Substitutions in a nanobody against a ribbon-helix-helix protein

The target is a putative DNA-binding ribbon-helix-helix protein from Alphaproteobacteria.

Target sequence: MIRKHSVSLHGHRTSFSLEDAFYDELKSLAERNGKTLAQQIRIIDDTRRPEVNLSSAIRLAVLANMKDRLSQQGVA

Starting nanobody, numbered sequentially along the chain: QLQLVESGGGLVQAGGSMRLSCAASGTDFVAAMGWHRQAPGKQRELVAKILGGEPDYDDSVKGRFTISRDNTKNTVYLQMNSLKVEDTAVYYCAAATITNLDLDYWGQGTQVTVSS

The two are predicted to dock like this:
Amino acid sequence: MIRKHSVSLHGHRTSFSLEDAFYDELKSLAERNGKTLAQQIRIIDDTRRPEVNLSSAIRLAVLANMKDRLSQQGVA
Amino acid sequence: QLQLVESGGGLVQAGGSMRLSCAASGTDFVAAMGWHRQAPGKQRELVAKILGGEPDYDDSVKGRFTISRDNTKNTVYLQMNSLKVEDTAVYYCAAATITNLDLDYWGQGTQVTVSS
Repeated sequence: MIRKHSVSLHGHRTSFSLEDAFYDELKSLAERNGKTLAQQIRIIDDTRRPEVNLSSAIRLAVLANMKDRLSQQGVA
Repeated sequence: QLQLVESGGGLVQAGGSMRLSCAASGTDFVAAMGWHRQAPGKQRELVAKILGGEPDYDDSVKGRFTISRDNTKNTVYLQMNSLKVEDTAVYYCAAATITNLDLDYWGQGTQVTVSS
């Protein structure tokens, strides 16, 4: 299920839409980095290319995280 | 694979200036970049880092060094002014990805030598 979320970034409220599965993985990424959910989203927003909206940037970060985790499991 | 290539080192007289560059390649997800240095017989120490446009400096270089980053090139710069003999070290570029924010990726290092 896709849900709309709101977060405060740099003193401004920003929204994004994310499927529950991606949202759960975003939470896991934040925990792994020792960041709150809001801090992790701020890092993604500050790092993204300008042409990539925040929802897409979050999905891409989740995808990159999953690829990194699979790569680490594949090291024998 | 994230790769880091440093450039810009060399010999400079005390009081002089030097600019180091480091380009990251292999991923679009570089979240943080920075510089460490290691003088002979000493441990590697953080000099400066930048995360999300926010710089952080070791006290020994504040006011003399400036870190900046061009996200379109995934390149970090260290402008070093008012150089002192004690700044002599191998300077290592370091980076972290969005998926692991520890500065765990390293360049090969570039020698900076400050002569009196």

All structures here are computational predictions, and every outcome comes from assessing the modelled interface, not from measurement.

G53R, in the binder's CDR2, outperforms the starting design in silico. The glycine has no lasting contact with the target, whereas arginine lies against target H10 and D46 and makes a backbone hydrogen bond to D46. Binder N71 also settles against target T47. A side chain here probably helps by engaging surface that glycine leaves unused. This variant becomes the template, the best design so far, on which further substitutions are made.

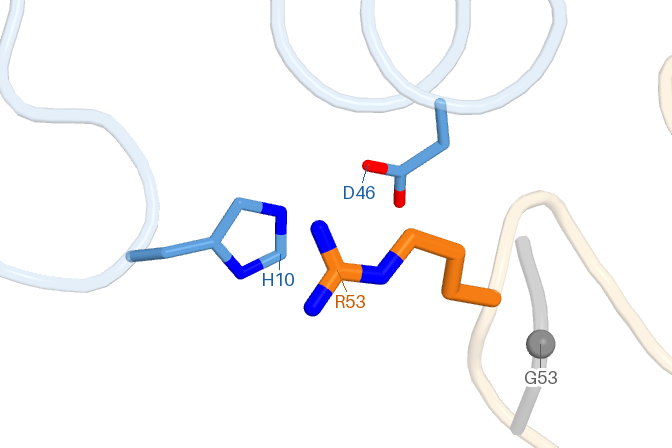
G53R beside target H10 and D46, with the old side chain in gray, the new one in orange and target residues in blue. Dashes in these pictures mark polar contacts in a single prediction; only those that persist from model to model count as bonds in the text.

G52Y, one position earlier, underperforms the template in silico by a wide margin. The glycine only grazes target D46 and T47, and the tyrosine cannot be placed reliably in the model. There may be no room for a ring so close to the target helix, or the loop may need glycine's flexibility. G52 stays.

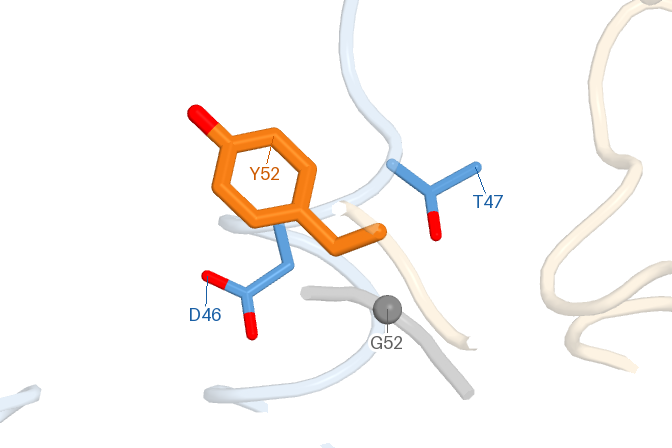
G52Y with target D46 and T47.

With D104R in CDR3, the binder outperforms the template in silico. Neither residue holds a steady contact with the target, so the contacts do not explain the gain. The substitution is carried forward.

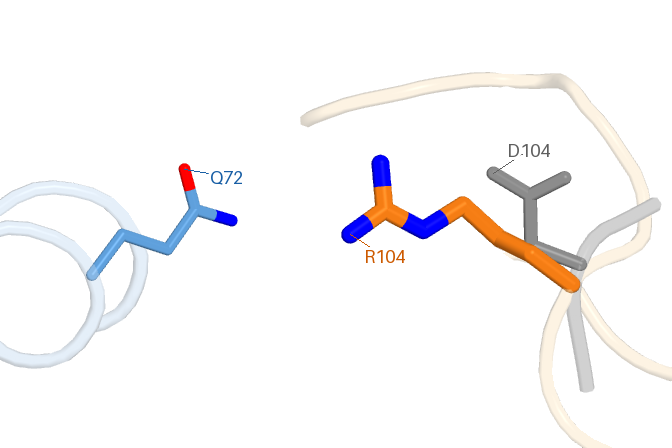
D104R with target Q72.

A31E, in CDR1, strongly underperforms in silico and is dropped. Alanine sits just within reach of target I43 and T47, while glutamate presses against I43. Binder F29 shifts from target A57 to A64, binder R53 gains a hydrogen bond to target H10, and binder I98 reaches target L29. These additions apparently cannot offset the cost of a larger, charged group beside a hydrophobic side chain.

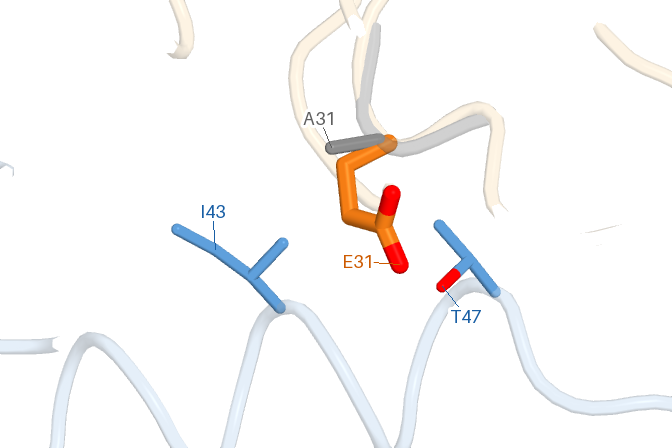
A31E with target I43 and T47.

The variant pairing F29Y in CDR1 with T99S in CDR3 outperforms the template in silico. The ring at position 29 moves from target A57, L60 and A61 to A61 and A64, and binder I98 also meets A64. Serine preserves threonine's contacts with target N65 and D68, including the hydrogen bond to D68, which suggests that the methyl group is dispensable. Neither substitution can be credited alone, and both enter the template.

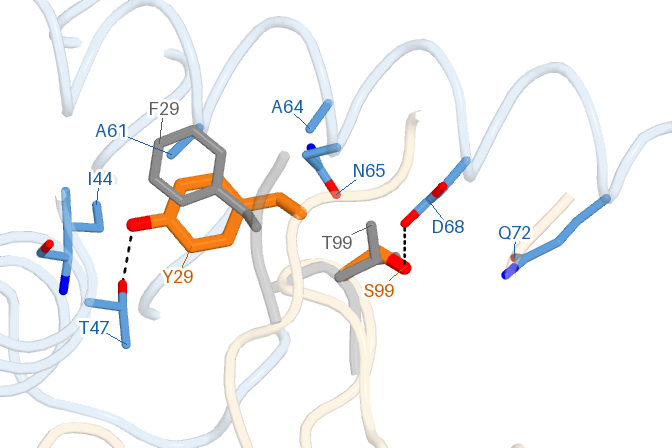
F29Y and T99S with target I44, T47, A61, A64, N65 and D68.

Together, V30D in CDR1 and E54S in CDR2 underperform in silico. Position 30 only brushes target T47 with either side chain. Binder E54 forms a salt bridge with target R42, although it also lies near the like charge of target D46. Serine removes that repulsion but gives up the bridge, and binder I98 loses contact with target A64. The lost bridge is a plausible cause, though V30D may contribute. Neither is kept.

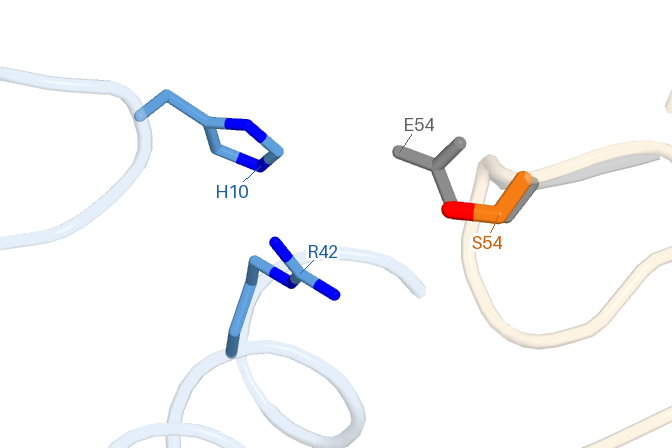
E54S with target H10 and R42.

G52Y, now made on the updated template, again underperforms heavily in silico. Glycine lies at the edge of contact with target I43, D46 and T47, and the prediction offers no dependable placement for tyrosine. The same result in two backgrounds supports the idea that this site cannot take bulk, and G52 is retained.

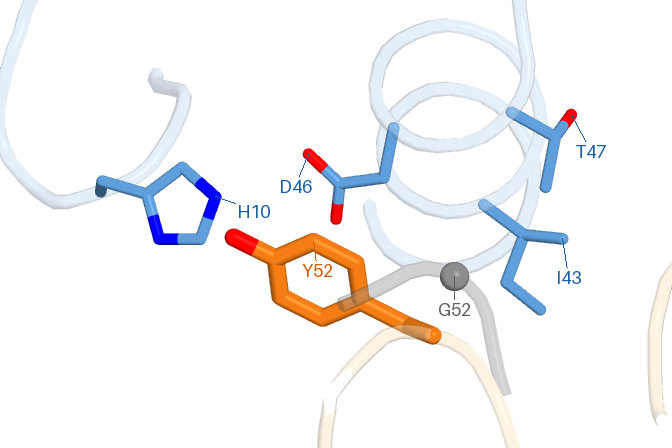
G52Y with target H10, I43, D46 and T47.

A variant with I98K and L101H, both in CDR3, underperforms the template in silico. Lysine keeps the backbone hydrogen bond to target N33 but loses isoleucine's packing against target A64 and N65. Histidine leaves the surface of target N33 and K35 that leucine covers. Some contacts form elsewhere, including a hydrogen bond from binder Y29 to target Q40, but binder S99 loses its bond to target D68. Replacing two nonpolar side chains seems to loosen CDR3, and the template is unchanged.

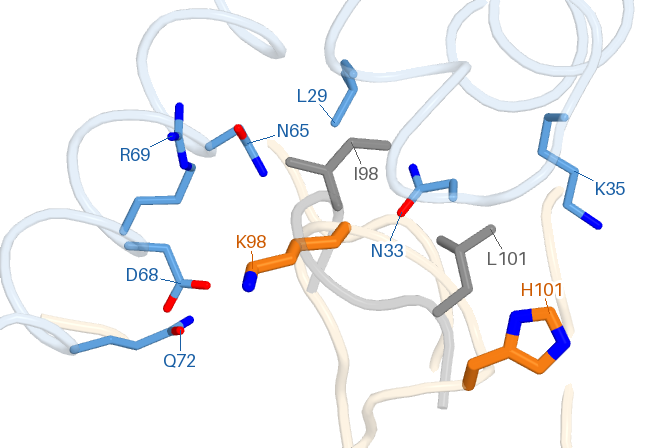
I98K and L101H with target L29, N33, K35, N65 and D68.

Combining Y29F with I98T also underperforms in silico. Phenylalanine still covers target A61 and A64 and adds L60, while binder D28 gains a salt bridge with target R49. Threonine holds the backbone bond to target N33 but no longer rests on A64 and N65, and binder T97 loses its hydrogen bond to target D68. Reduced CDR3 packing may be responsible, but its effect cannot be separated from removal of the tyrosine hydroxyl. Both are set aside.

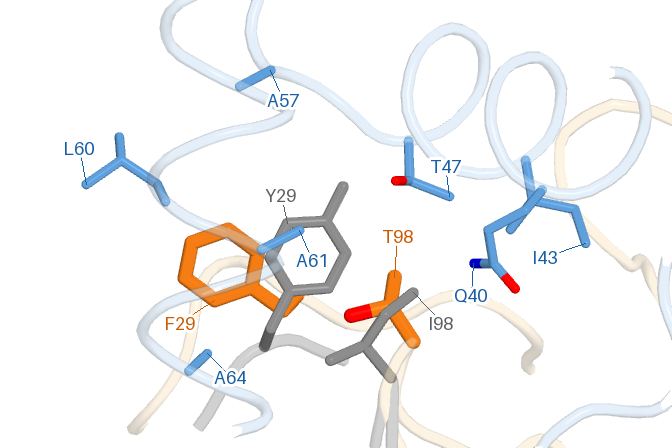
Y29F and I98T with target Q40, T47, L60, A61 and A64.

D28G in CDR1 and R53Q in CDR2 jointly outperform the template in silico. Position 28 has no persistent target contact before or after. Glutamine keeps arginine's packing and backbone hydrogen bond with target D46 while giving up a salt bridge to it. These contacts offer no clear reason for the improvement. Both substitutions are adopted, and in the model of this new template binder Y29 hydrogen bonds to target T47 and the backbone of target I44.

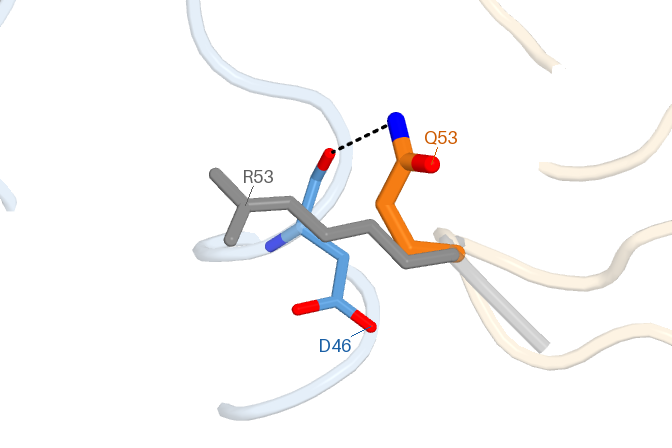
R53Q with target D46.

Y29L with I98T underperforms in silico by a large margin. Leucine retains only the contact with target A61, losing both of tyrosine's hydrogen bonds and its packing against target T47 and A64. Threonine keeps the backbone bond to target N33 but leaves N65, and the bond from binder T97 to target D68 disappears again. The drop is larger than for Y29F with I98T, which hints that the ring matters, although the templates differ. Neither substitution is kept.

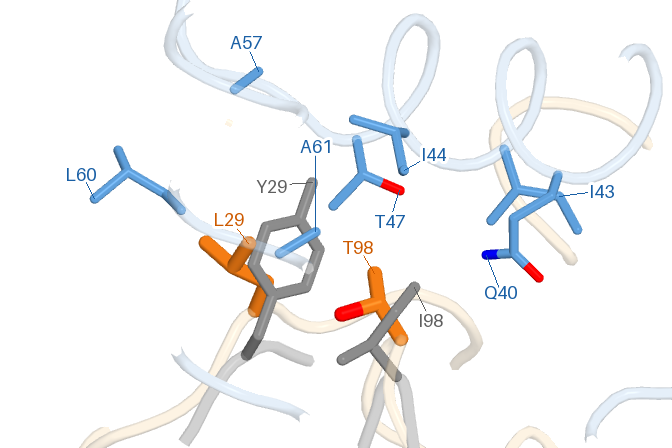
Y29L and I98T with target Q40, I43, I44, T47 and A61.

The CDR1 pair Y29V and A31F markedly underperforms in silico and is discarded. Valine scarcely reaches target T47 and A64 and makes neither of tyrosine's hydrogen bonds. Phenylalanine at 31 lies against target I43, I44 and T47, covering more than alanine does, while binder S99 slips off target N65. The new ring evidently does not make up for the lost tyrosine, and it may itself crowd the helix.

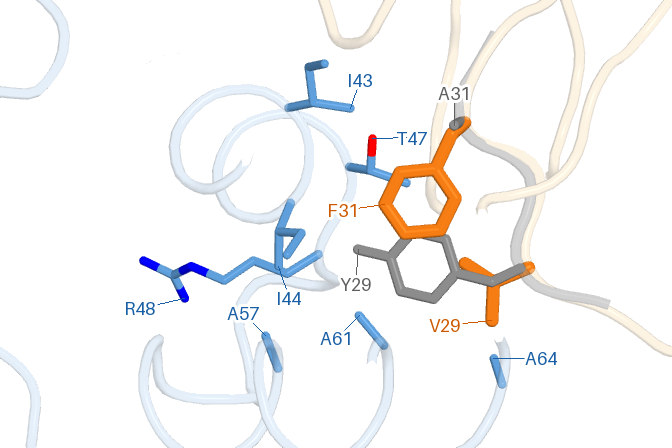
Y29V and A31F with target I43, I44, T47, A61 and A64.

Q53R with P55T, both in CDR2, performs about level with the template in silico. Arginine keeps the backbone bond and packing at target D46, adds a salt bridge to it and reaches target H10. Position 55 makes no steady contact as either residue. The extra interactions bring no net benefit in this pairing, so the template stands.

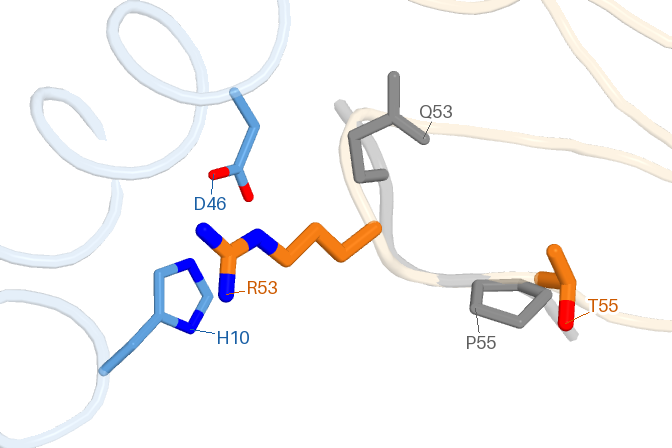
Q53R and P55T with target H10 and D46.

With L51I in CDR2 and L101S in CDR3, the binder underperforms sharply in silico. Isoleucine sits against target I43 just as leucine does, but serine loses target K35 and only skims N33. Lost packing at 101 is the more visible explanation, though the altered branching at 51 could also matter. Both leucines stay.

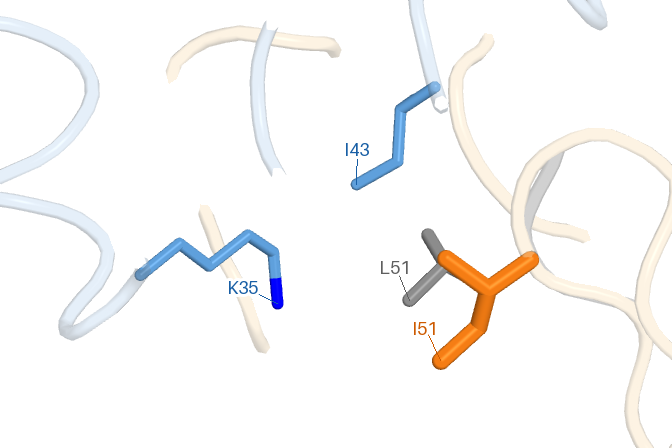
L51I with target K35 and I43.

I98Y and S99L, neighbours in CDR3, greatly underperform the template in silico. Tyrosine keeps the backbone bond to target N33 but trades N65 for target L29, I44 and A61. It also hydrogen bonds to target T47, while binder Y29 loses its hold on that residue, suggesting that the two rings compete. Leucine at 99 touches target D68, R69 and Q72 but cannot replace serine's hydrogen bond to D68. Either change could account for the loss, and neither is adopted.

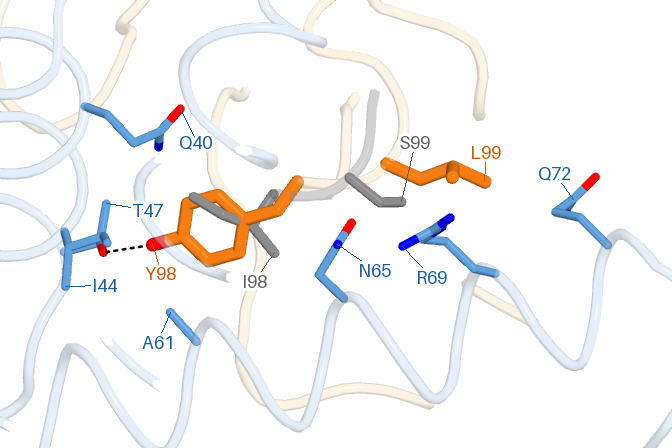
I98Y and S99L with target I44, T47, A61, N65, R69 and Q72.

On its own, L101D underperforms in silico. Aspartate forms a salt bridge with target K35 in place of leucine's packing against N33 and K35. Lysine has a long nonpolar stem as well as a charged tip, and covering this patch appears to be worth more than pairing with the charge. The template keeps L101.

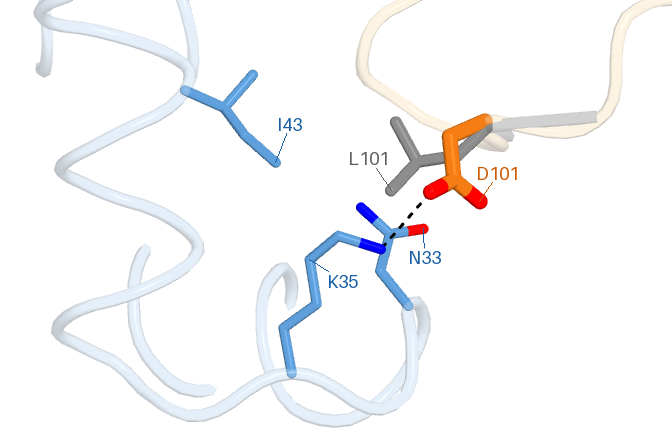
L101D with target N33, K35 and I43.

The variant carrying L51S and L101H underperforms severely in silico. Serine still contacts target I43, and histidine this time lies against target N33 and K35 and hydrogen bonds to N33. The contacts alone therefore do not explain the drop. A small polar residue may be a poor partner for I43, but the pair does not isolate that effect. Neither is carried forward.

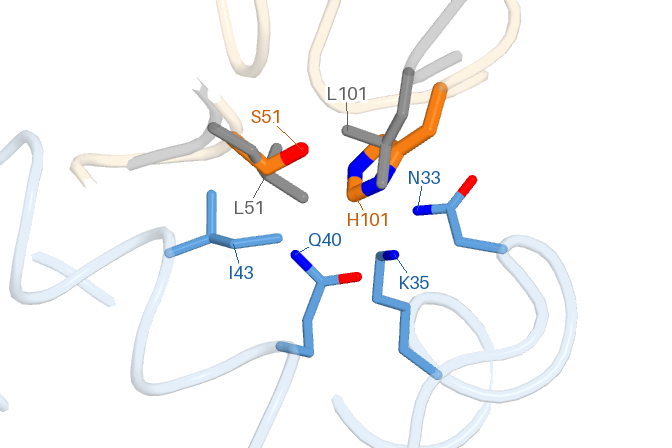
L51S and L101H with target N33, K35, Q40 and I43.

Q53N roughly matches the template in silico. The shorter amide keeps the same packing and backbone hydrogen bond with target D46, so side-chain length seems to matter little here. Q53 remains.

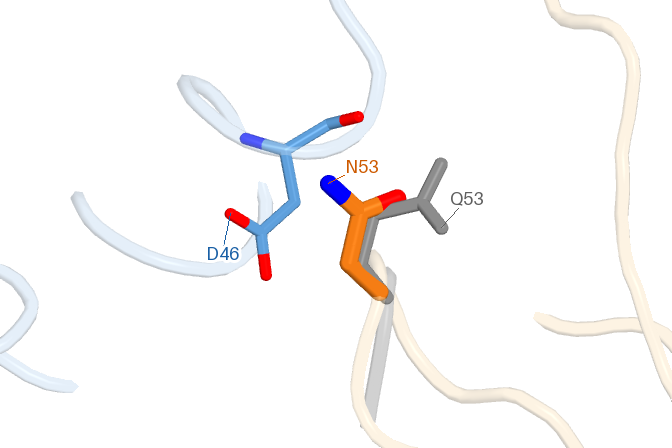
Q53N with target D46.

L101E underperforms the template in silico and is not kept. Like aspartate, glutamate exchanges leucine's packing against target N33 and K35 for a salt bridge with K35. Its longer reach does not recover the loss, which again points to a preference for nonpolar contact.

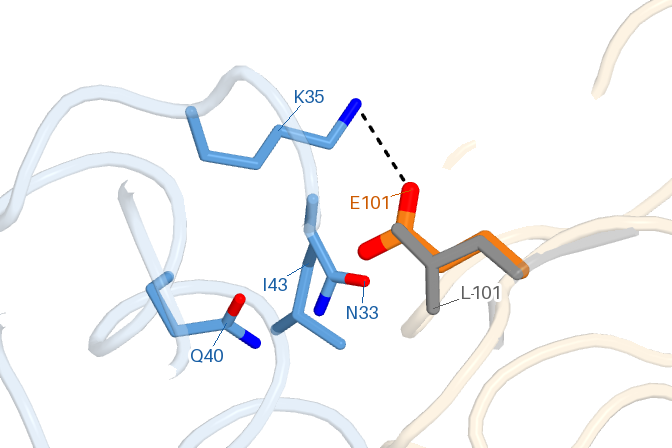
L101E with target N33, K35, Q40 and I43.

The best design overall carries D28G, F29Y, G53Q, T99S and D104R. It far outperforms the starting design in silico, and its interface is predicted with confidence.

Final sequence: QLQLVESGGGLVQAGGSMRLSCAASGTGYVAAMGWHRQAPGKQRELVAKILGQEPDYDDSVKGRFTISRDNTKNTVYLQMNSLKVEDTAVYYCAAATISNLDLRYWGQGTQVTVSS

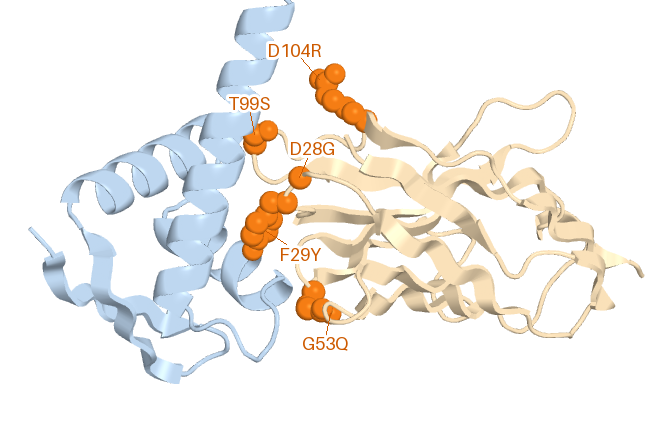
The final complex, with the target in pale blue, the binder in pale orange and side chains that differ from the start as orange spheres.

The predictions favor a binder that engages this target with all three CDRs. In CDR1 they favor tyrosine at 29, whose ring covers target T47, A61 and A64 and which hydrogen bonds to T47 and the backbone of I44. In CDR2 they favor leucine at 51 against target I43 and glutamate at 54 opposite target R42. Position 53 benefits from a side chain that lies against target D46, with glutamine, asparagine and arginine all appearing acceptable. The binder's framework adds hydrogen bonds from N71 to the backbone of target D46 and T47, and from the T72 backbone to target R49.

In CDR3 the favored pattern is small hydroxyl residues at 97 and 99 bonding to target D68, isoleucine at 98 contacting target N33 and N65, and leucine at 101 covering target N33 and K35. Binder G28 and R104 belong to the best design without a clear contact role. The predictions argue against tyrosine at 52, larger residues at 31 and acids at 101. On the less direct evidence of paired substitutions, they also disfavor aliphatic residues at 29 and replacement of L51, E54 or I98. An added salt bridge or a wider contact patch does not by itself improve predicted binding, particularly when it displaces existing packing or hydrogen bonds.